# Mutating a minibinder against a Nudix hydrolase

The target is a Nudix hydrolase domain-containing protein from Chloroflexota.

Target sequence: MNLTSAGGIVYRKDSSTIFIAVCGRKKPKTFNLPKGTPNIGESIEETAIREVAEETGLEVRTIQYIDSVSYWVTNHPDYQGQRLHKKVYYYLMEPTGGDFSKHDEEFDTVEWVDSAKIPDILTYENEVEIVQKGLSLV

Starting minibinder: GLNYEGMNVKALVEQLEQRVDLMEEKAKDNPEHMAVVAQFRKEYEAIKAEFEKNGASPALKKKAVATMYRMLAFDHKYLQ

In silico complex, binder last:
């Protein structure tokens, strides 16, 4: 089974430091980039903008497409042999308004994270990689 | 389910801790279940100790992921 999603790397600069918007869950504790699946009739870029805005509470605009990541997820062990292929398209974005207090219930927290700390904070290795690729474009 | 294979080892250790804590709470009134969960606690503690001593490695990640799946299988089958 194949699932397509879209998400974003929202950055802002403060002096010489780049901050990335990172979403968090508490149970289980994870830290992730915002992303989600398309609504009917949405383009991939429209999906990225909507999901990022909903999940962070920010208003955002895309700067450019970065890349996609693909990975396999094995379902619960009781479903041996069943594999889910996920592909997520990521866009570099900047905030244009809003604030984190407006984030939806998808995540428990949203924070600006110093880009230097991203490898230590993000839960998934492929999300660290896509952030690093996005940062090379800034 | 979460993509455990895609996690770094630090995140896996945190996930194992949270899972075994939950499994202990679920098993607290059944000694046979608690005995199995106690073994998972020992496996988690060994993985954590190895991570703290030597850091991440491919072998440690493979062991952590395998342990997570064995814990999830027991949790799903017996602790629901």
């Amino acid at each position: 089974m194949n699932l397509t999603s879209a998400g974003g790397i929202v950055y802002r600069k403060d002096s010489s430091t780049i901050f990335i918007a990172v979403c968090g869950r508490k149970k289980p504790k994870t830290f992730n980039l915002p992303k989600g699946t398309p609504n009917i009739g949405e383009s991939i870029e429209e999906t990225a903008i909507r999901e990022v805005a909903e999940e962070t509470g920010l208003e955002v605009r895309t700067i450019q497409y970065i890349d996609s990541v693909s990975y396999w997820v094995t379902n619960h062990p009781d479903y041996q042999g069943q594999r889910l292929h996920k592909k997520v398209y990521y866009y570099l974005m900047e905030p244009t308004g809003g604030d984190f207090s407006k984030h939806d219930e998808e995540f428990d927290t949203v924070e600006w994270v110093d880009s230097a700390k991203i490898p230590d904070i993000l839960t998934y290795e492929n999300e660290v990689e896509i952030v690093q690729k996005g940062l090379s474009l800034v | 389910g979460l993509n455990y294979e895609g996690m770094n080892v630090k995140a896996l250790v945190e996930q194992l801790e949270q899972r075994v804590d939950l499994m202990e709470e679920k098993a607290k009134d059944n000694p046979e279940h608690m005995a199995v969960v106690a073994q998972f606690r020992k496996e988690y503690e060994a993985i954590k100790a190895e991570f703290e001593k030597n850091g991440a490695s491919p072998a440690l990640k493979k062991k952590a992921v395998a342990t997570m799946y064995r814990m999830l299988a027991f949790d799903h089958k017996y602790l629901q």

Every structure and outcome here is computed rather than measured, and real binding may differ.

1. How does K61V/L72Y change affinity for the target? It is predicted to lower it sharply. In the binder's third helix, K61 forms a salt bridge with target E125, while L72 only grazes target H76. The variant cannot be placed reliably on the target. Valine cannot keep the bridge and tyrosine adds bulk, so either could be responsible. The starting design remains the baseline, the best so far.

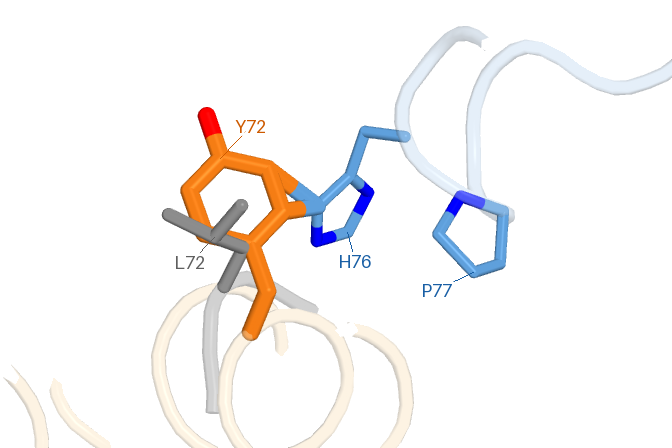
L72Y near target H76 and P77, with the old side chain gray, the new one orange and target residues blue. Dashes in these pictures mark polar contacts in a single prediction; the discussion ignores those that don't recur across predictions.

2. What does N3S do to binding? It erodes predicted binding. N3, in the binder's opening loop, rests against target Y71 and Y124, and with serine the binding position becomes uncertain. The shorter side chain probably covers these aromatic residues less well.

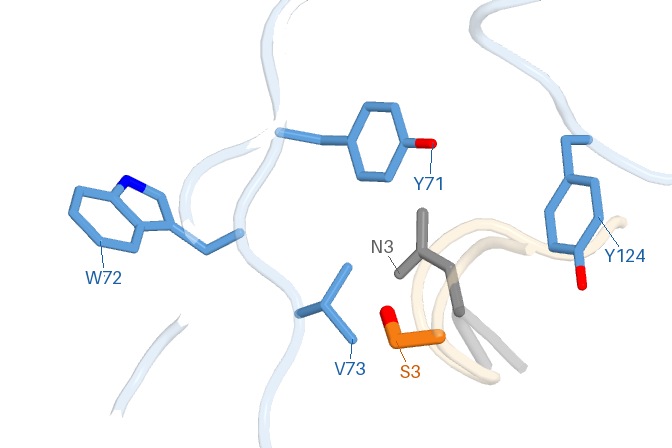
N3S with target Y71, W72, V73 and Y124.

3. In what direction, if any, would N3V/E5N move binding? Far downward, the model predicts, and no dependable pose emerges. Branched, nonpolar valine may suit target Y71 and Y124 less well than asparagine does. Binder E5, in the same loop, has no consistent partner at this stage, but its mutation could still share the blame.

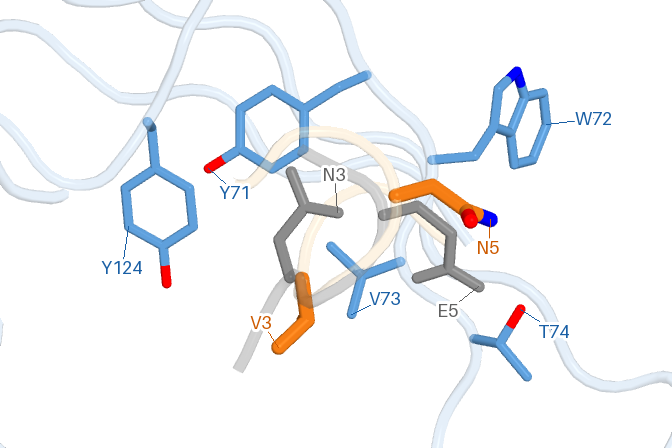
N3V/E5N, laid onto the earlier design's pose, with target Y71, W72, V73, T74 and Y124.

4. Does the A73S variant bind less or more avidly than the baseline? About equally, by prediction. This third-helix alanine brushes target H76, and serine brushes target D78 instead. One small side chain seems as good as the other at such a marginal contact, and alanine stays.

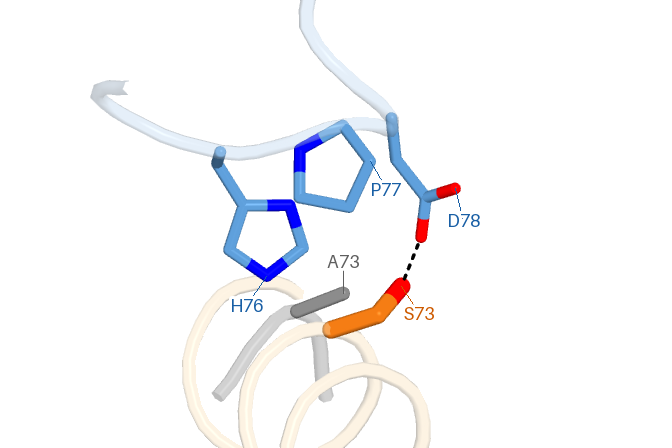
A73S beside target H76, P77 and D78.

5. How does L72F change affinity? The expected drop is large. Leucine makes only a glancing contact with target H76, yet phenylalanine leaves the complex without a reliable arrangement. An aromatic ring may fit poorly here, which suggests that step 1's loss need not come from K61V alone.

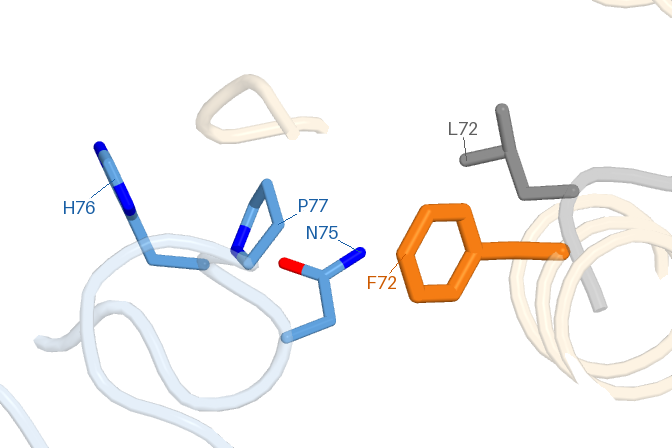
L72F near target N75, H76 and P77.

6. What effect does N8S have on binding? It boosts predicted binding and enters the baseline. In the binder's opening loop, N8 hydrogen-bonds to the backbone of target L122 and pairs backbone to backbone with target T123. Serine only skims target T123 and E125, so the contacts do not explain the gain.

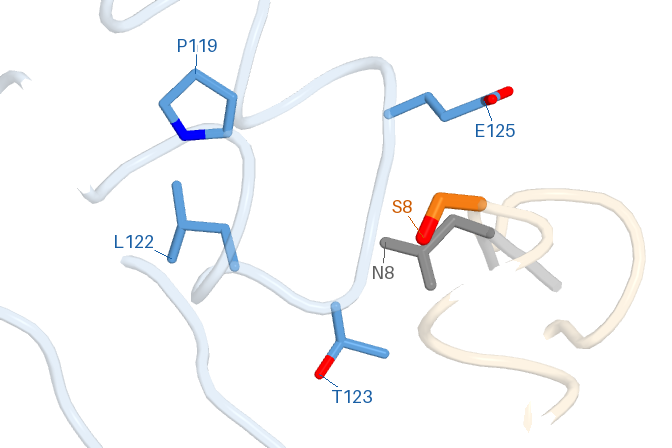
N8S with target P119, L122, T123 and E125.

7. Which way would G1M/F74H move binding? Upward in the prediction, and both mutations are carried forward. Binder G1 hardly reaches target N75, whereas methionine lays its flexible, nonpolar side chain against target T74, H76 and P77. Binder L72 also settles against P77. Position 74, in the binder's third helix, has no lasting target contact before or after. Methionine is the more obvious contributor, but neither mutation is tested alone.

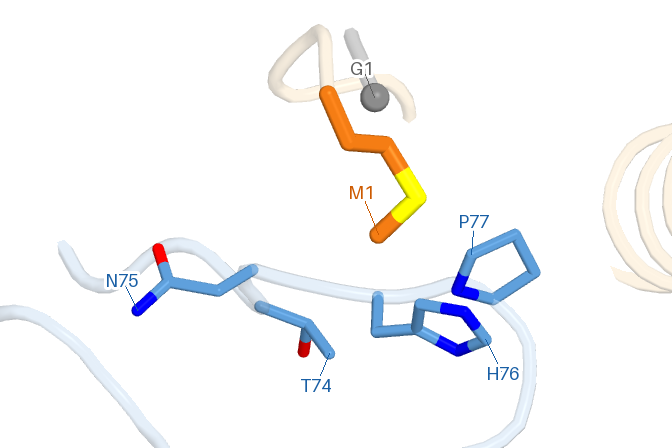
G1M with target T74, N75, H76 and P77.

8. Is the K10Y/A73M variant a less or more avid binder than the baseline? Far less avid, the model suggests. K10, in the binder's first helix, hydrogen-bonds to the backbone of target D120, which tyrosine merely brushes. Binder position 73 leans on target D78 as either alanine or methionine. Elsewhere, binder M1 loses target T74 and P77, and binder N3 loses target Y71. The lost lysine bond or the added bulk may be shifting the binder.

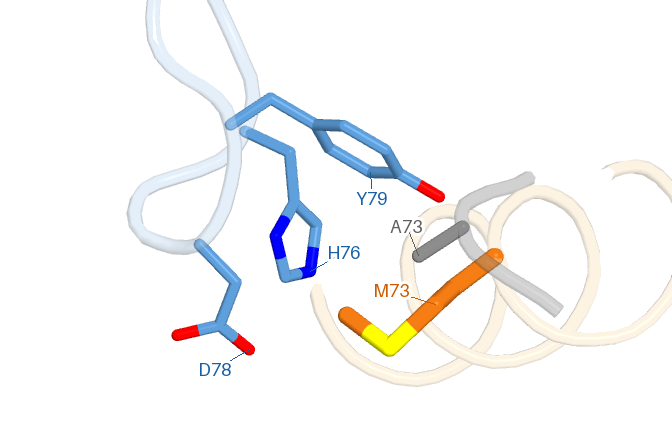
A73M beside target H76, D78 and Y79.

9. How does S8Y change affinity? It probably lowers it a great deal. Serine's light touch on target T123 and E125 gives way to a different pose, in which tyrosine lies against target E129 and K133 and hydrogen-bonds to Q132. A large ring may not fit the original arrangement, and new contacts need not make a better complex.

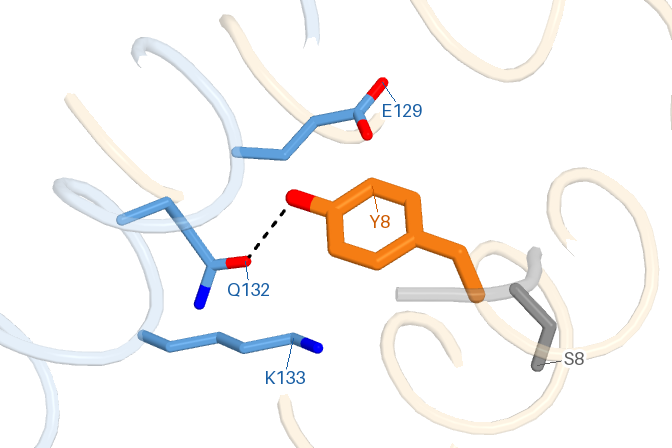
S8Y with target E129, Q132 and K133, the old binder laid onto the new pose.

10. What does L2G do to binding? Predicted binding erodes badly, and the binder's placement becomes unclear. L2, in the opening loop, sits against target P28, a natural partner for a nonpolar side chain. Glycine removes that side chain and makes the backbone more flexible, and both effects could hurt.

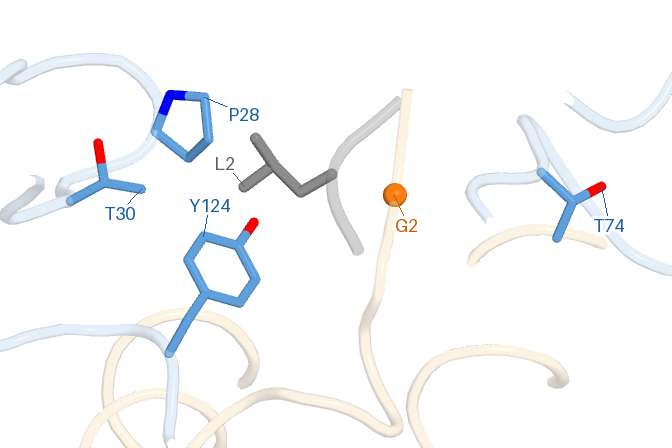
L2G with target P28, T30, T74 and Y124.

11. Where would Q15N/H76Y take binding? Upward, by the model's estimate, and the pair joins the baseline. In the binder's first helix, the shorter asparagine keeps glutamine's hydrogen bond to the backbone of target K29, and binder Q18 gains one to the backbone of target K26. In the third helix, binder H76 has no regular partner, but tyrosine rests against target P77. Aromatic rings often pair well with proline, though either mutation could drive the gain.

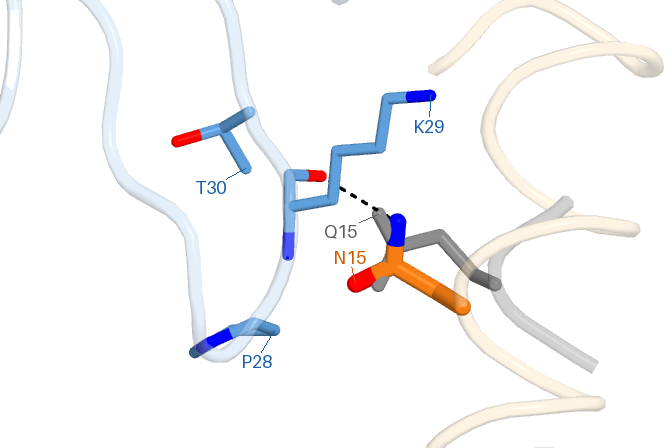
Q15N with target P28, K29 and T30.

12. Does N3P make the binder less or more avid than the baseline? Much less, in the prediction. Proline touches the same target residues as asparagine, Y71, V73 and Y124, but binder Y76 loses target P77. The local contacts do not account for so large a drop. Proline's constrained backbone may reshape the loop, and none of the replacements tried here keeps asparagine's amide.

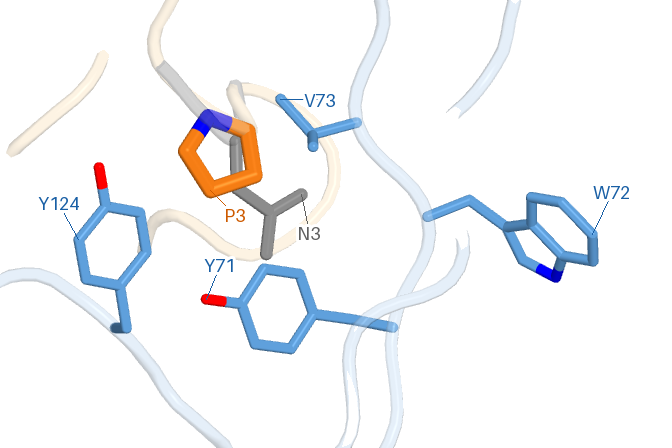
N3P with target Y71, W72, V73 and Y124.

13. How does N15A change affinity? A steep fall is expected. Alanine cannot make asparagine's side-chain hydrogen bond to the backbone of target K29, and it finds no other steady contact. Binder Q18 also loses its bond to target K26, suggesting that these first-helix interactions support each other.

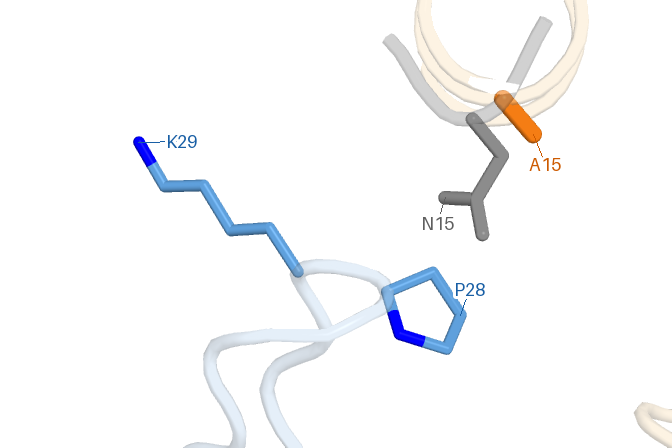
N15A near target P28 and K29.

14. What happens to binding with E14Q? The model predicts a large loss. E14, in the binder's first helix, lies along target K29 and forms a salt bridge with it. Glutamine is similar in size but neutral, and it holds no lasting contact. The bond from binder Q18 to target K26 goes too. The negative charge appears to matter.

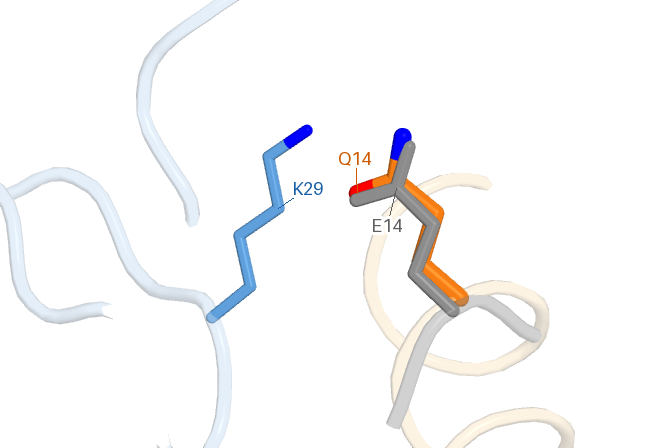
E14Q near target K29.

15. In what direction would E14D/N15Q move binding? Downward, as computed. Aspartate keeps the charge but loses target K29, probably because it is too short, while binder Q15 still bonds to that lysine's backbone. Binder S8 now leans on target E125 but gives up the backbone bond to T123 that it makes in the current baseline. Binder Q18 and Y76 lose target K26 and P77, respectively. The two mutations' effects cannot be separated.

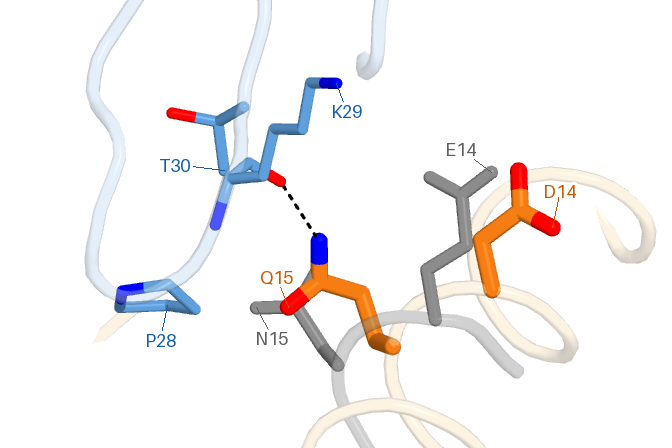
E14D/N15Q with target P28, K29 and T30.

16. Would the E14A variant bind less or more avidly than the baseline? Far less, the prediction says. Alanine has neither the charge nor the reach to engage target K29. Distant contacts vanish too: binder E5 loses a hydrogen bond to target Y79, binder Y69 leaves the same residue, and binder Y76 leaves target P77. The salt bridge may help position the whole binder.

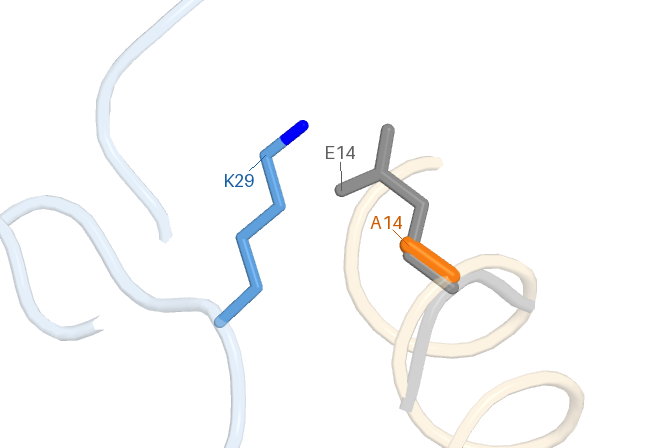
E14A near target K29.

17. How does L72Y/A73E change affinity? It probably lowers it substantially. Tyrosine sits more fully against target P77 than leucine does, but glutamate loses alanine's contact with that proline. Binder M1 trades target T74 for N75, binder Y69 also loses T74, and binder E5 loses its bond to target Y79. The ring may disturb its neighbors, or glutamate may be unwelcome near the acidic target D78.

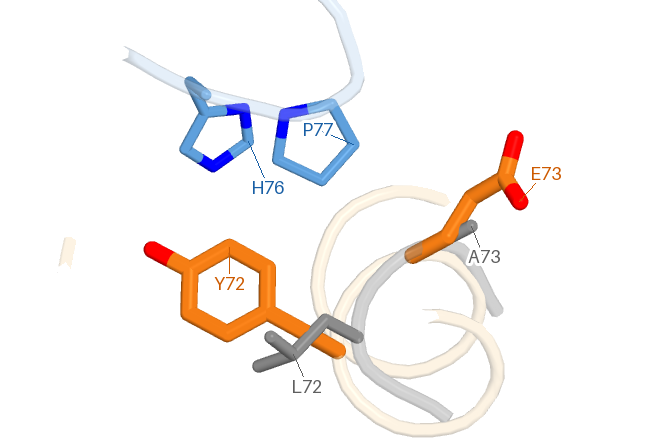
L72Y/A73E beside target H76 and P77.

The best design overall comes from step 11 and carries G1M/N8S/Q15N/F74H/H76Y. It is predicted to bind far better than the starting design, with a confidently modelled interface.

Final minibinder: MLNYEGMSVKALVENLEQRVDLMEEKAKDNPEHMAVVAQFRKEYEAIKAEFEKNGASPALKKKAVATMYRMLAHDYKYLQ

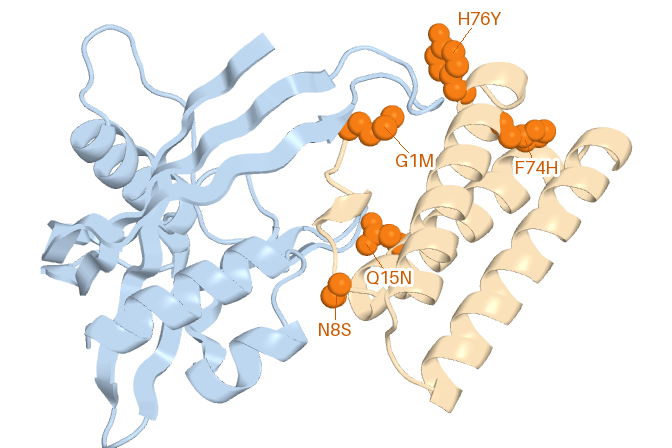
The final complex, with the target pale blue, the binder pale orange and side chains that differ from the start as orange spheres.

So what does this target want? In the binder's opening loop, the predictions favor nonpolar M1 against target T74, H76 and P77, leucine at position 2 against P28, and asparagine at position 3 against Y71, V73 and Y124. Binder G6 and a small S8 make backbone bonds to target E125 and T123, with binder M7 lying against T123 and Y124. Avoid glycine at position 2, replacements for N3 and a large ring at position 8.

In the first helix, the predictions favor polar side chains matched to the target's K26–K29 loop. Binder position 14 appears to need both the charge and the length of glutamate, and position 15 a hydrogen-bonding amide, supported by Q18. Alanine fares poorly at both. Binder K10, which bonds to target D120, and K61, which bridges to target E125, look worth keeping, though each is mutated only as part of a pair.

In the third helix, the favored design gathers Y69, a small residue at position 73 and Y76 around target P77. Aromatic rings are not welcome everywhere in this helix: every variant with one at position 72 is predicted to bind much more weakly, so leucine is the safer choice there.